The target was the DUF5301 domain-containing protein from Eubacterium.

Target sequence: MTLFACGKKANPIILPQSSDVVSVDVIDGENTVNSSDKTWIDEVISGLSDSKQTNRESVQDSPHVNDYIRIEINSQTEKTTVFVYKDKGKFYIEQPYNGIYIIDSDLYKMFWELY

Starting nanobody, numbered sequentially along the chain: EVQLVESGGGLVQPGGSLRLSCAASGRTSSISAMAWFRQAPGQEREFVAGILFVGGLTLYADSVRGRFTNSRDNSKNTLYLQMNSLRAEDTAVYYCAAGPIRRIRELKNVENIKYWGQGTLVTVSS

Structure prediction before any mutation:
């Protein structure tokens, strides 16, 4: 039995401080692009931080949709994973086992239009 | 028009290193991506590594990831390919490529490349 909307908001998104990030990987299936550009990384972290919590829990390793982009945020000692996808006309990010968050189309396009 | 001139090719032993350079000149403000392709005898030209200027986003073919490093010097309009841990199968003519490309899938496709260099030969042999 699958639980829908447990009535509880997602946990706050977990992101490293932008200054601690060494690089970011953007992964779409077979393709991985990487950036260490500080300005671009700042924009990525800022955009992800502006997301809005939903009542939906993330209870899986990856999103339930056919098409998503995986983002790996690399600090010196750890890696933070975020998925970006579109579902039923809305745009989301998902941190596995932490939460699902709504984003605007500009952030979604920032990643999706790379490909 | 943009001109691309490769250099740095040569003969190297397996496990060795080589650094390729590609100098861009002319209307360089008209390009937004650069890449390396290679072509072995009897083979199709294949993507090796690329960079989108905005965001400094780099992409590598799976066969070279972890061994090759692509980098760009904006002040000199020069693209570099540092090739480490070279293997016999890396033997090819290496071509510099450039164009007004903003999407990674477009950069990987030979048909979308507007400017090509003359090529520089890399031979990996004992």
């Amino acid at each position: 039995m699958t639980l829908f909307a447990c009535g509880k908001k997602a946990n706050p998104i977990i992101l490293p401080q932008s200054s601690d990030v060494v690089s970011v990987d953007v992964i779409d299936g077979e393709n991985t692009v990487n950036s260490s550009d500080k300005t671009w990384i700042d924009e990525v972290i800022s955009g992800l931080s502006d997301s809005k919590q939903t009542n939906r829990e993330s209870v899986q390793d990856s999103p339930h949709v056919n098409d998503y982009i995986r983002i790996e945020i690399n600090s010196q000692t750890e890696k933070t994973t975020v998925f970006v996808y579109k579902d039923k006309g809305k745009f989301y990010i998902e941190q596995p086992y932490n939460g699902i968050y709504i984003i605007d189309s500009d952030l979604y396009k920032m990643f999706w239009e790379l490909y | 028009e943009v001109q691309l001139v490769e250099s740095g090719g040569g003969l190297v032993q397996p496990g060795g290193s080589l650094r390729l350079s590609c100098a861009a000149s002319g209307r360089t403000s008209s390009i937004s991506a650069m890449a390396w392709f290679r072509q072995a005898p009897g083979q199709e030209r294949e993507f090796v590594a690329g960079i989108l200027f905005v965001g400094g986003l780099t992409l590598y073919a799976d066969s070279v990831r972890g061994r090759f490093t692509n980098s760009r010097d904006n002040s000199k309009n020069t693209l570099y390919l540092q090739m480490n841990s070279l293997r016999a199968e890396d033997t090819a003519v290496y071509y510099c490529a450039a164009g007004p490309i903003r999407r990674i899938r477009e950069l990987k496709n030979v048909e979308n490349i507007k400017y090509w260099g003359q090529g520089t030969l890399v031979t990996v042999s004992s």

All structures and binding effects described here were computed predictions, and none was measured.

The first variant swapped L to T at position 57 and R to M at position 103, and the prediction was much looser binding. In the starting binder, L57 in CDR2 lay against target V33, S35, W40 and L114, while R103 in CDR3 only grazed the target. The variant had no reliable pose. Threonine may have been too small and polar for that largely hydrophobic patch, though neither swap was tested alone. The starting design remained the reference.

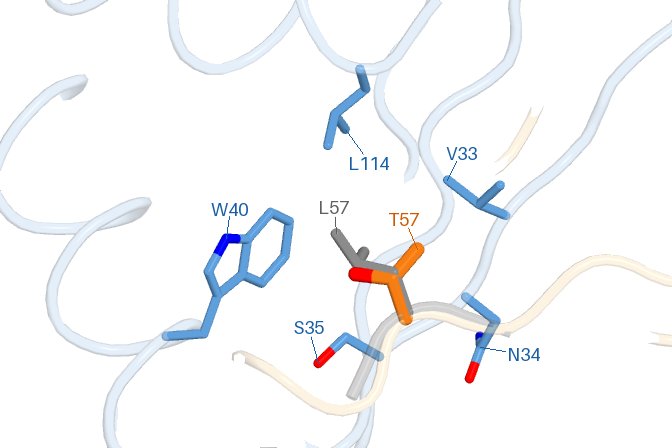
L to T at position 57, overlaid on the earlier pose, with the old side chain gray, the new one orange and target V33, N34, S35, W40 and L114 blue. The close-ups each come from a single predicted structure, whose polar contacts are dashed; only those that persist from model to model count as bonds in the text.

Against the reference, T to L at position 58 with R to K at position 105 likely won on binding. Binder L58 kept the backbone pairing with target N34 but lost threonine's additional hydrogen bond. K105 gave up arginine's salt bridge to target D28 and its hold on target Y115. These losses did not explain the gain. Both swaps were carried forward.

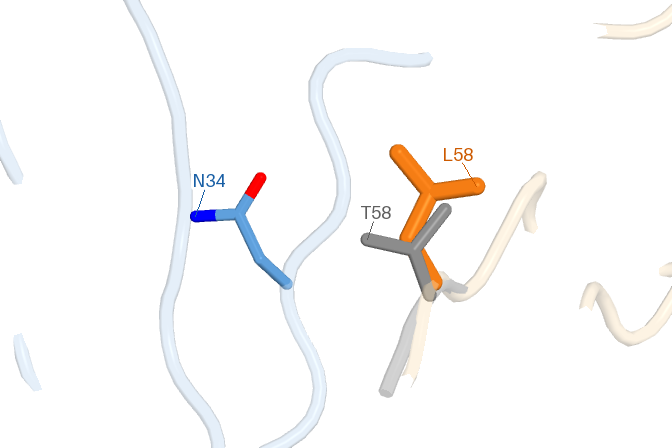
T to L at position 58, beside target N34.

A variant with L to Y at position 52, V to S at position 54, I to P at position 104 and K to I at position 105 gained predicted affinity. The backbone hydrogen bond to target L114 passed from binder position 104 to I105, which also rested against target N31 and Y115, while P104 leaned on target L114. Proline cannot donate that bond and may have set the loop in a better register. Positions 52 and 54 made no lasting contact, and binder L57 drew away from target S35 and L114. This became the reference.

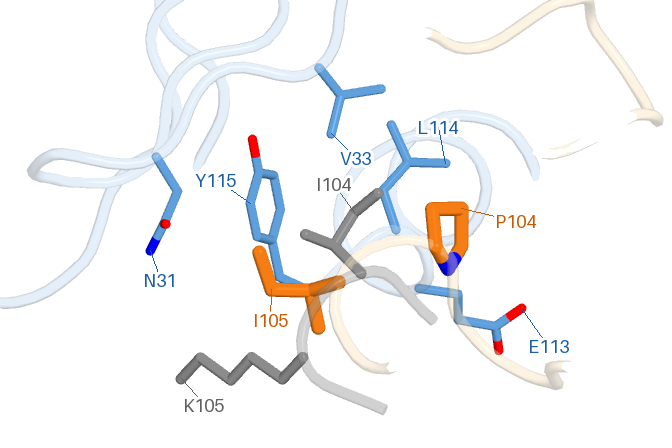
I to P at position 104 and K to I at position 105, with target N31, V33, L114 and Y115.

Introducing L to F at position 57, I to K at position 105, N to E at position 112 and I to M at position 113 gave much looser modelled binding. Binder F57 reached target S35 and L114. K105 kept the backbone bond but no longer lay against target N31, suggesting that lysine fitted this loop less well than isoleucine. The other swaps sat off the interface, where indirect effects remained possible. The reference stood.

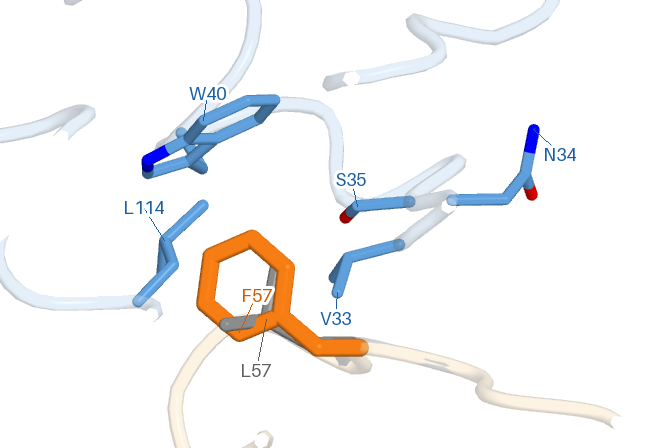
L to F at position 57, among target V33, S35, W40 and L114.

The combination of G to M at position 55, L to F at position 57, L to F at position 58 and I to L at position 105 likely lost to the reference on binding. Binder F57 and L105 touched more of the target, and binder Y60 and D62 gained backbone bonds to target T32 and E30. However, binder K108 lost its hydrogen bond to target N31. The contacts offered no clear cause, and the swaps were dropped.

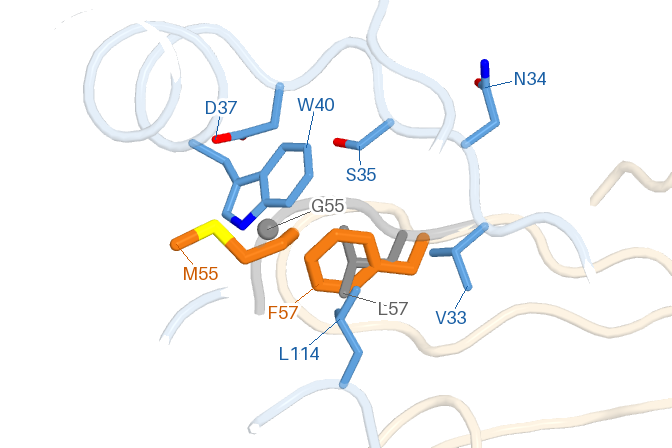
L to F at position 57 and G to M at position 55, with target V33, S35, D37, W40 and L114.

The variant with R to L at position 103 and I to W at position 105 lost a great deal of predicted affinity. Binder R103 had lain along target E113 and Y115 and hydrogen-bonded to the backbone of Y115, whereas leucine kept only the E113 contact. W105 spread onto target T32, V33 and L114. Removing a positive charge near the target's acidic chain end may have hurt, as may tryptophan's bulk. Neither swap was kept.

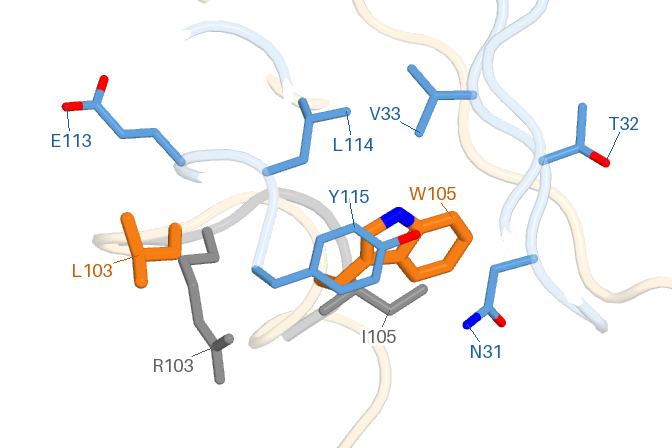
I to W at position 105 and R to L at position 103, with target N31, V33, E113 and Y115.

With G to T at position 55 and P to Y at position 104, computed binding was far looser. In the reference, the binder's G55 backbone bonded to target S35 and its P104 sat on target L114. The variant could not be placed with confidence and was set aside, so crowding by the larger side chains remained only a guess.

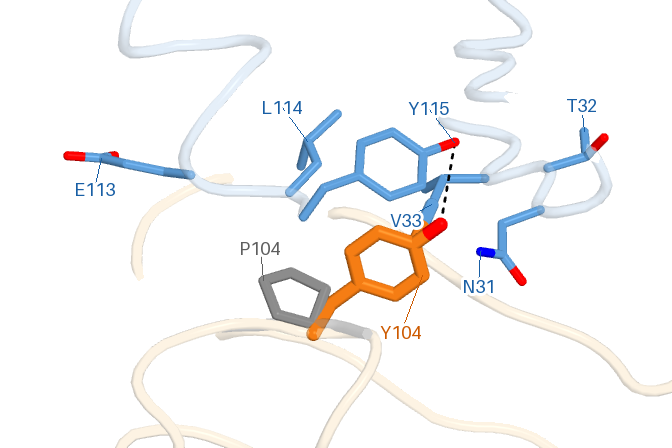
P to Y at position 104, with target N31, V33, L114 and Y115.

Compared with the reference, L to F at position 57 with I to F at position 113 likely came out ahead on binding. Binder L57 had touched only target V33 and W40, and F57 extended to S35 and L114. The ring plausibly filled this hydrophobic patch better, although binder F113, which had no stable target contact, might have helped indirectly. The earlier setbacks with F57 thus probably came from its companion swaps. This variant became the reference.

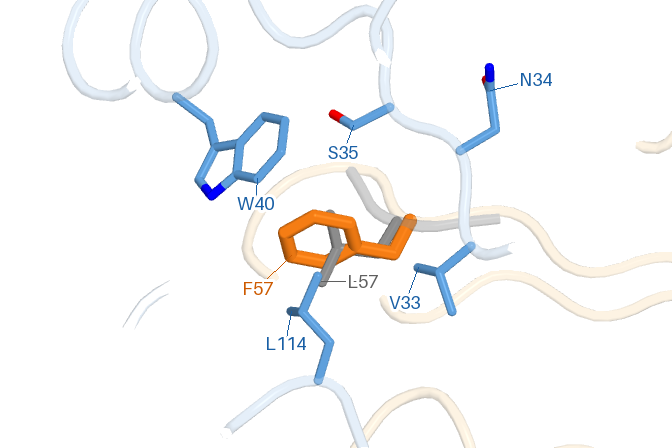
L to F at position 57, facing target V33, S35, W40 and L114.

The variant carrying L to N at position 59 and K to Q at position 108 fell sharply in predicted affinity. Binder N59 traded leucine's contact with target V33 for a hydrogen bond to the target's N34 backbone, Q108 lost the bond to target N31, and the pose shifted. The new polar contact apparently could not replace what was lost, and the reference held.

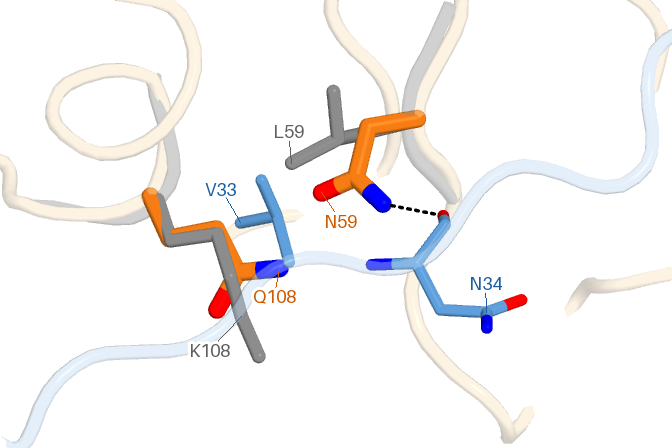
L to N at position 59 and K to Q at position 108, with the old binder overlaid on the new pose beside target V33 and N34.

Swapping L to M at position 59 and P to M at position 104 greatly loosened modelled binding. Binder position 59 left target V33 for Y115. M104 took over the backbone bond to target L114, and binder I105 lost that bond along with its contacts to target N31 and Y115. This fitted the idea that proline held the loop in register. Both swaps were discarded.

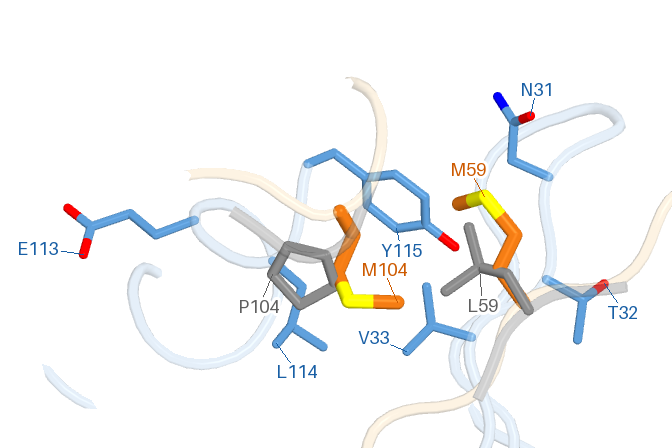
P to M at position 104 and L to M at position 59, with target N31, V33, L114 and Y115.

Against the reference, K to L at position 108 with K to A at position 114 likely tied on binding. Binder L108 merely brushed target N31, where lysine had made a hydrogen bond, and binder position 114 stayed off the interface. That bond therefore seemed dispensable. The reference was retained.

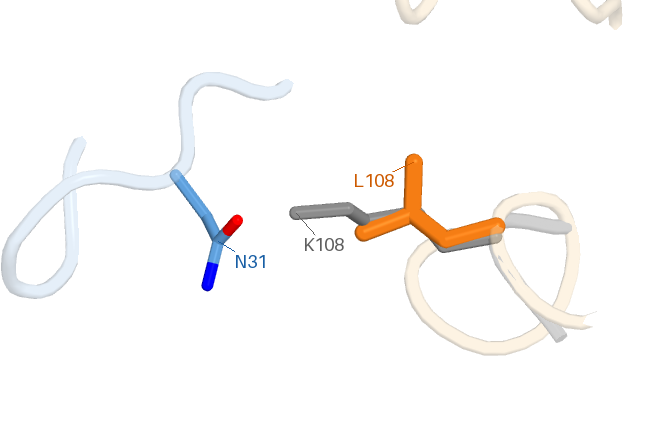
K to L at position 108, beside target N31.

The variant with G to D at position 56 and R to Y at position 103 was predicted to lose much of its affinity. Binder G56 had skimmed target N34, S35 and S36, and R103 had rested on target Y115. No dependable pose emerged. Both swaps made the binder more negative, perhaps a poor match for a site bearing target D37 and E113. Neither went forward.

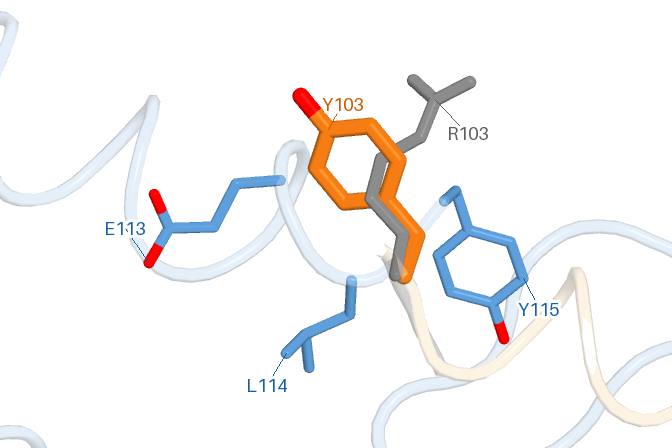
R to Y at position 103, overlaid on the earlier pose, with target E113, L114 and Y115.

Introducing F to N at position 57, L to I at position 59, P to N at position 104 and I to A at position 105 left predicted binding far looser. The original residues had together covered target V33, W40, L114 and Y115. Stripping so much nonpolar surface probably undid the interface, but the model settled on no convincing pose and no single swap could be blamed. The reference was unchanged.

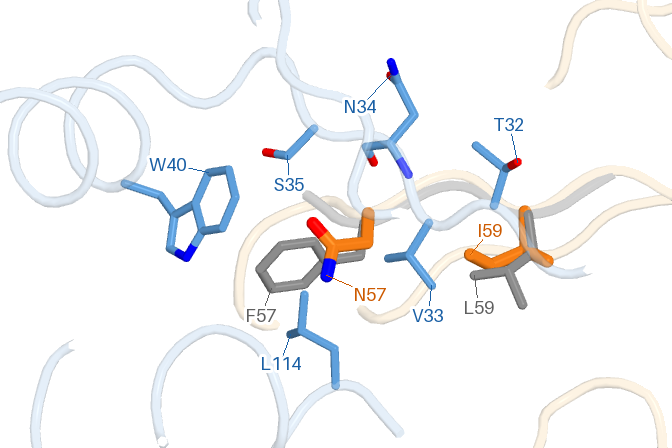
F to N at position 57 and L to I at position 59, overlaid on the earlier pose, with target V33, S35, W40 and L114.

Together, G to A at position 55, G to S at position 56, L to T at position 58 and K to R at position 108 likely matched the reference on binding. The hydrogen bonds to target S35, N34 and N31 all survived, and binder A55 added contact with target D37 and W40 for no net benefit. The swaps appeared tolerated but were not adopted.

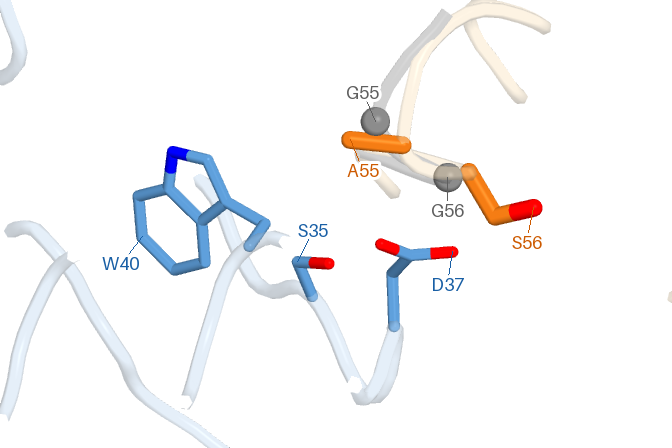
G to A at position 55 and G to S at position 56, with target S35, D37 and W40.

The variant with F to L at position 57 and L to W at position 58 lost predicted affinity. Binder L57 no longer reached target S35 and L114, while W58 kept the backbone pairing with target N34. A new backbone bond from binder G56 to target S35 evidently did not compensate. This supported a role for the ring at 57, though tryptophan may have had its own cost. The reference stayed.

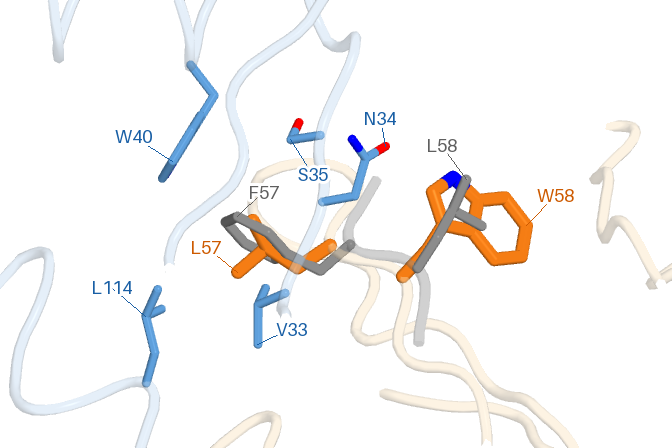
F to L at position 57 and L to W at position 58, with target V33, N34, S35, W40 and L114.

With F to L at position 57 and R to G at position 103, expected binding was much looser. Binder L57 lost target L114, G103 had no lasting target contact, and binder I105 lost its backbone bond to target L114. The drop exceeded that of the previous variant, which shared L57, suggesting that glycine both removed a useful contact and slackened CDR3. The swaps were not kept.

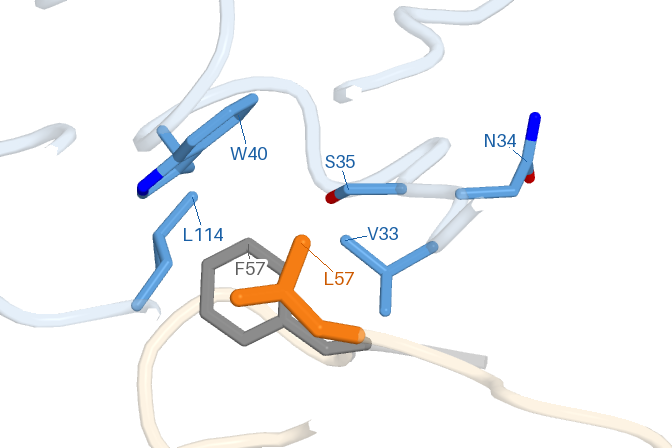
F to L at position 57, among target V33, S35, W40 and L114.

The best design overall was the reference that acquired F57 and F113, on top of Y52, S54, L58, P104 and I105. It had a confidently modelled interface and was predicted to bind far better than the starting nanobody.

Final sequence: EVQLVESGGGLVQPGGSLRLSCAASGRTSSISAMAWFRQAPGQEREFVAGIYFSGGFLLYADSVRGRFTNSRDNSKNTLYLQMNSLRAEDTAVYYCAAGPIRRPIELKNVENFKYWGQGTLVTVSS

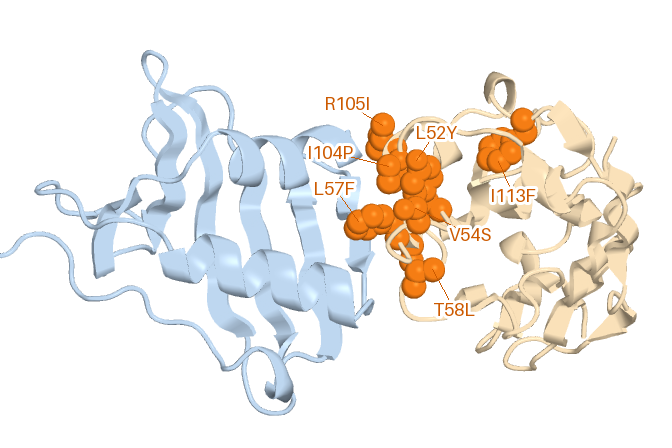
The whole final complex, with the target pale blue, the binder pale orange and side chains that differ from the start as orange spheres.

The predictions favored a binder that covered target V33, W40, L114 and Y115 while pairing its backbone with target N34 and L114. In CDR2, that meant phenylalanine at 57 and leucine at 59. Position 58 bonded through its backbone and accepted leucine or threonine, and small residues sufficed at 55 and 56. In CDR3, they favored arginine at 103 beside the target's chain end, proline at 104 and a compact hydrophobic isoleucine at 105, while position 108 was more forgiving.

Because swaps always came in groups, these preferences were inferences. The changes to avoid, on the predicted evidence, were polar residues at 57 or 59, any reshaping of L59, removal of R103, and swaps that displaced the backbone bond between binder position 105 and target L114. Extra contacts from bulkier side chains did not by themselves signal tighter predicted binding.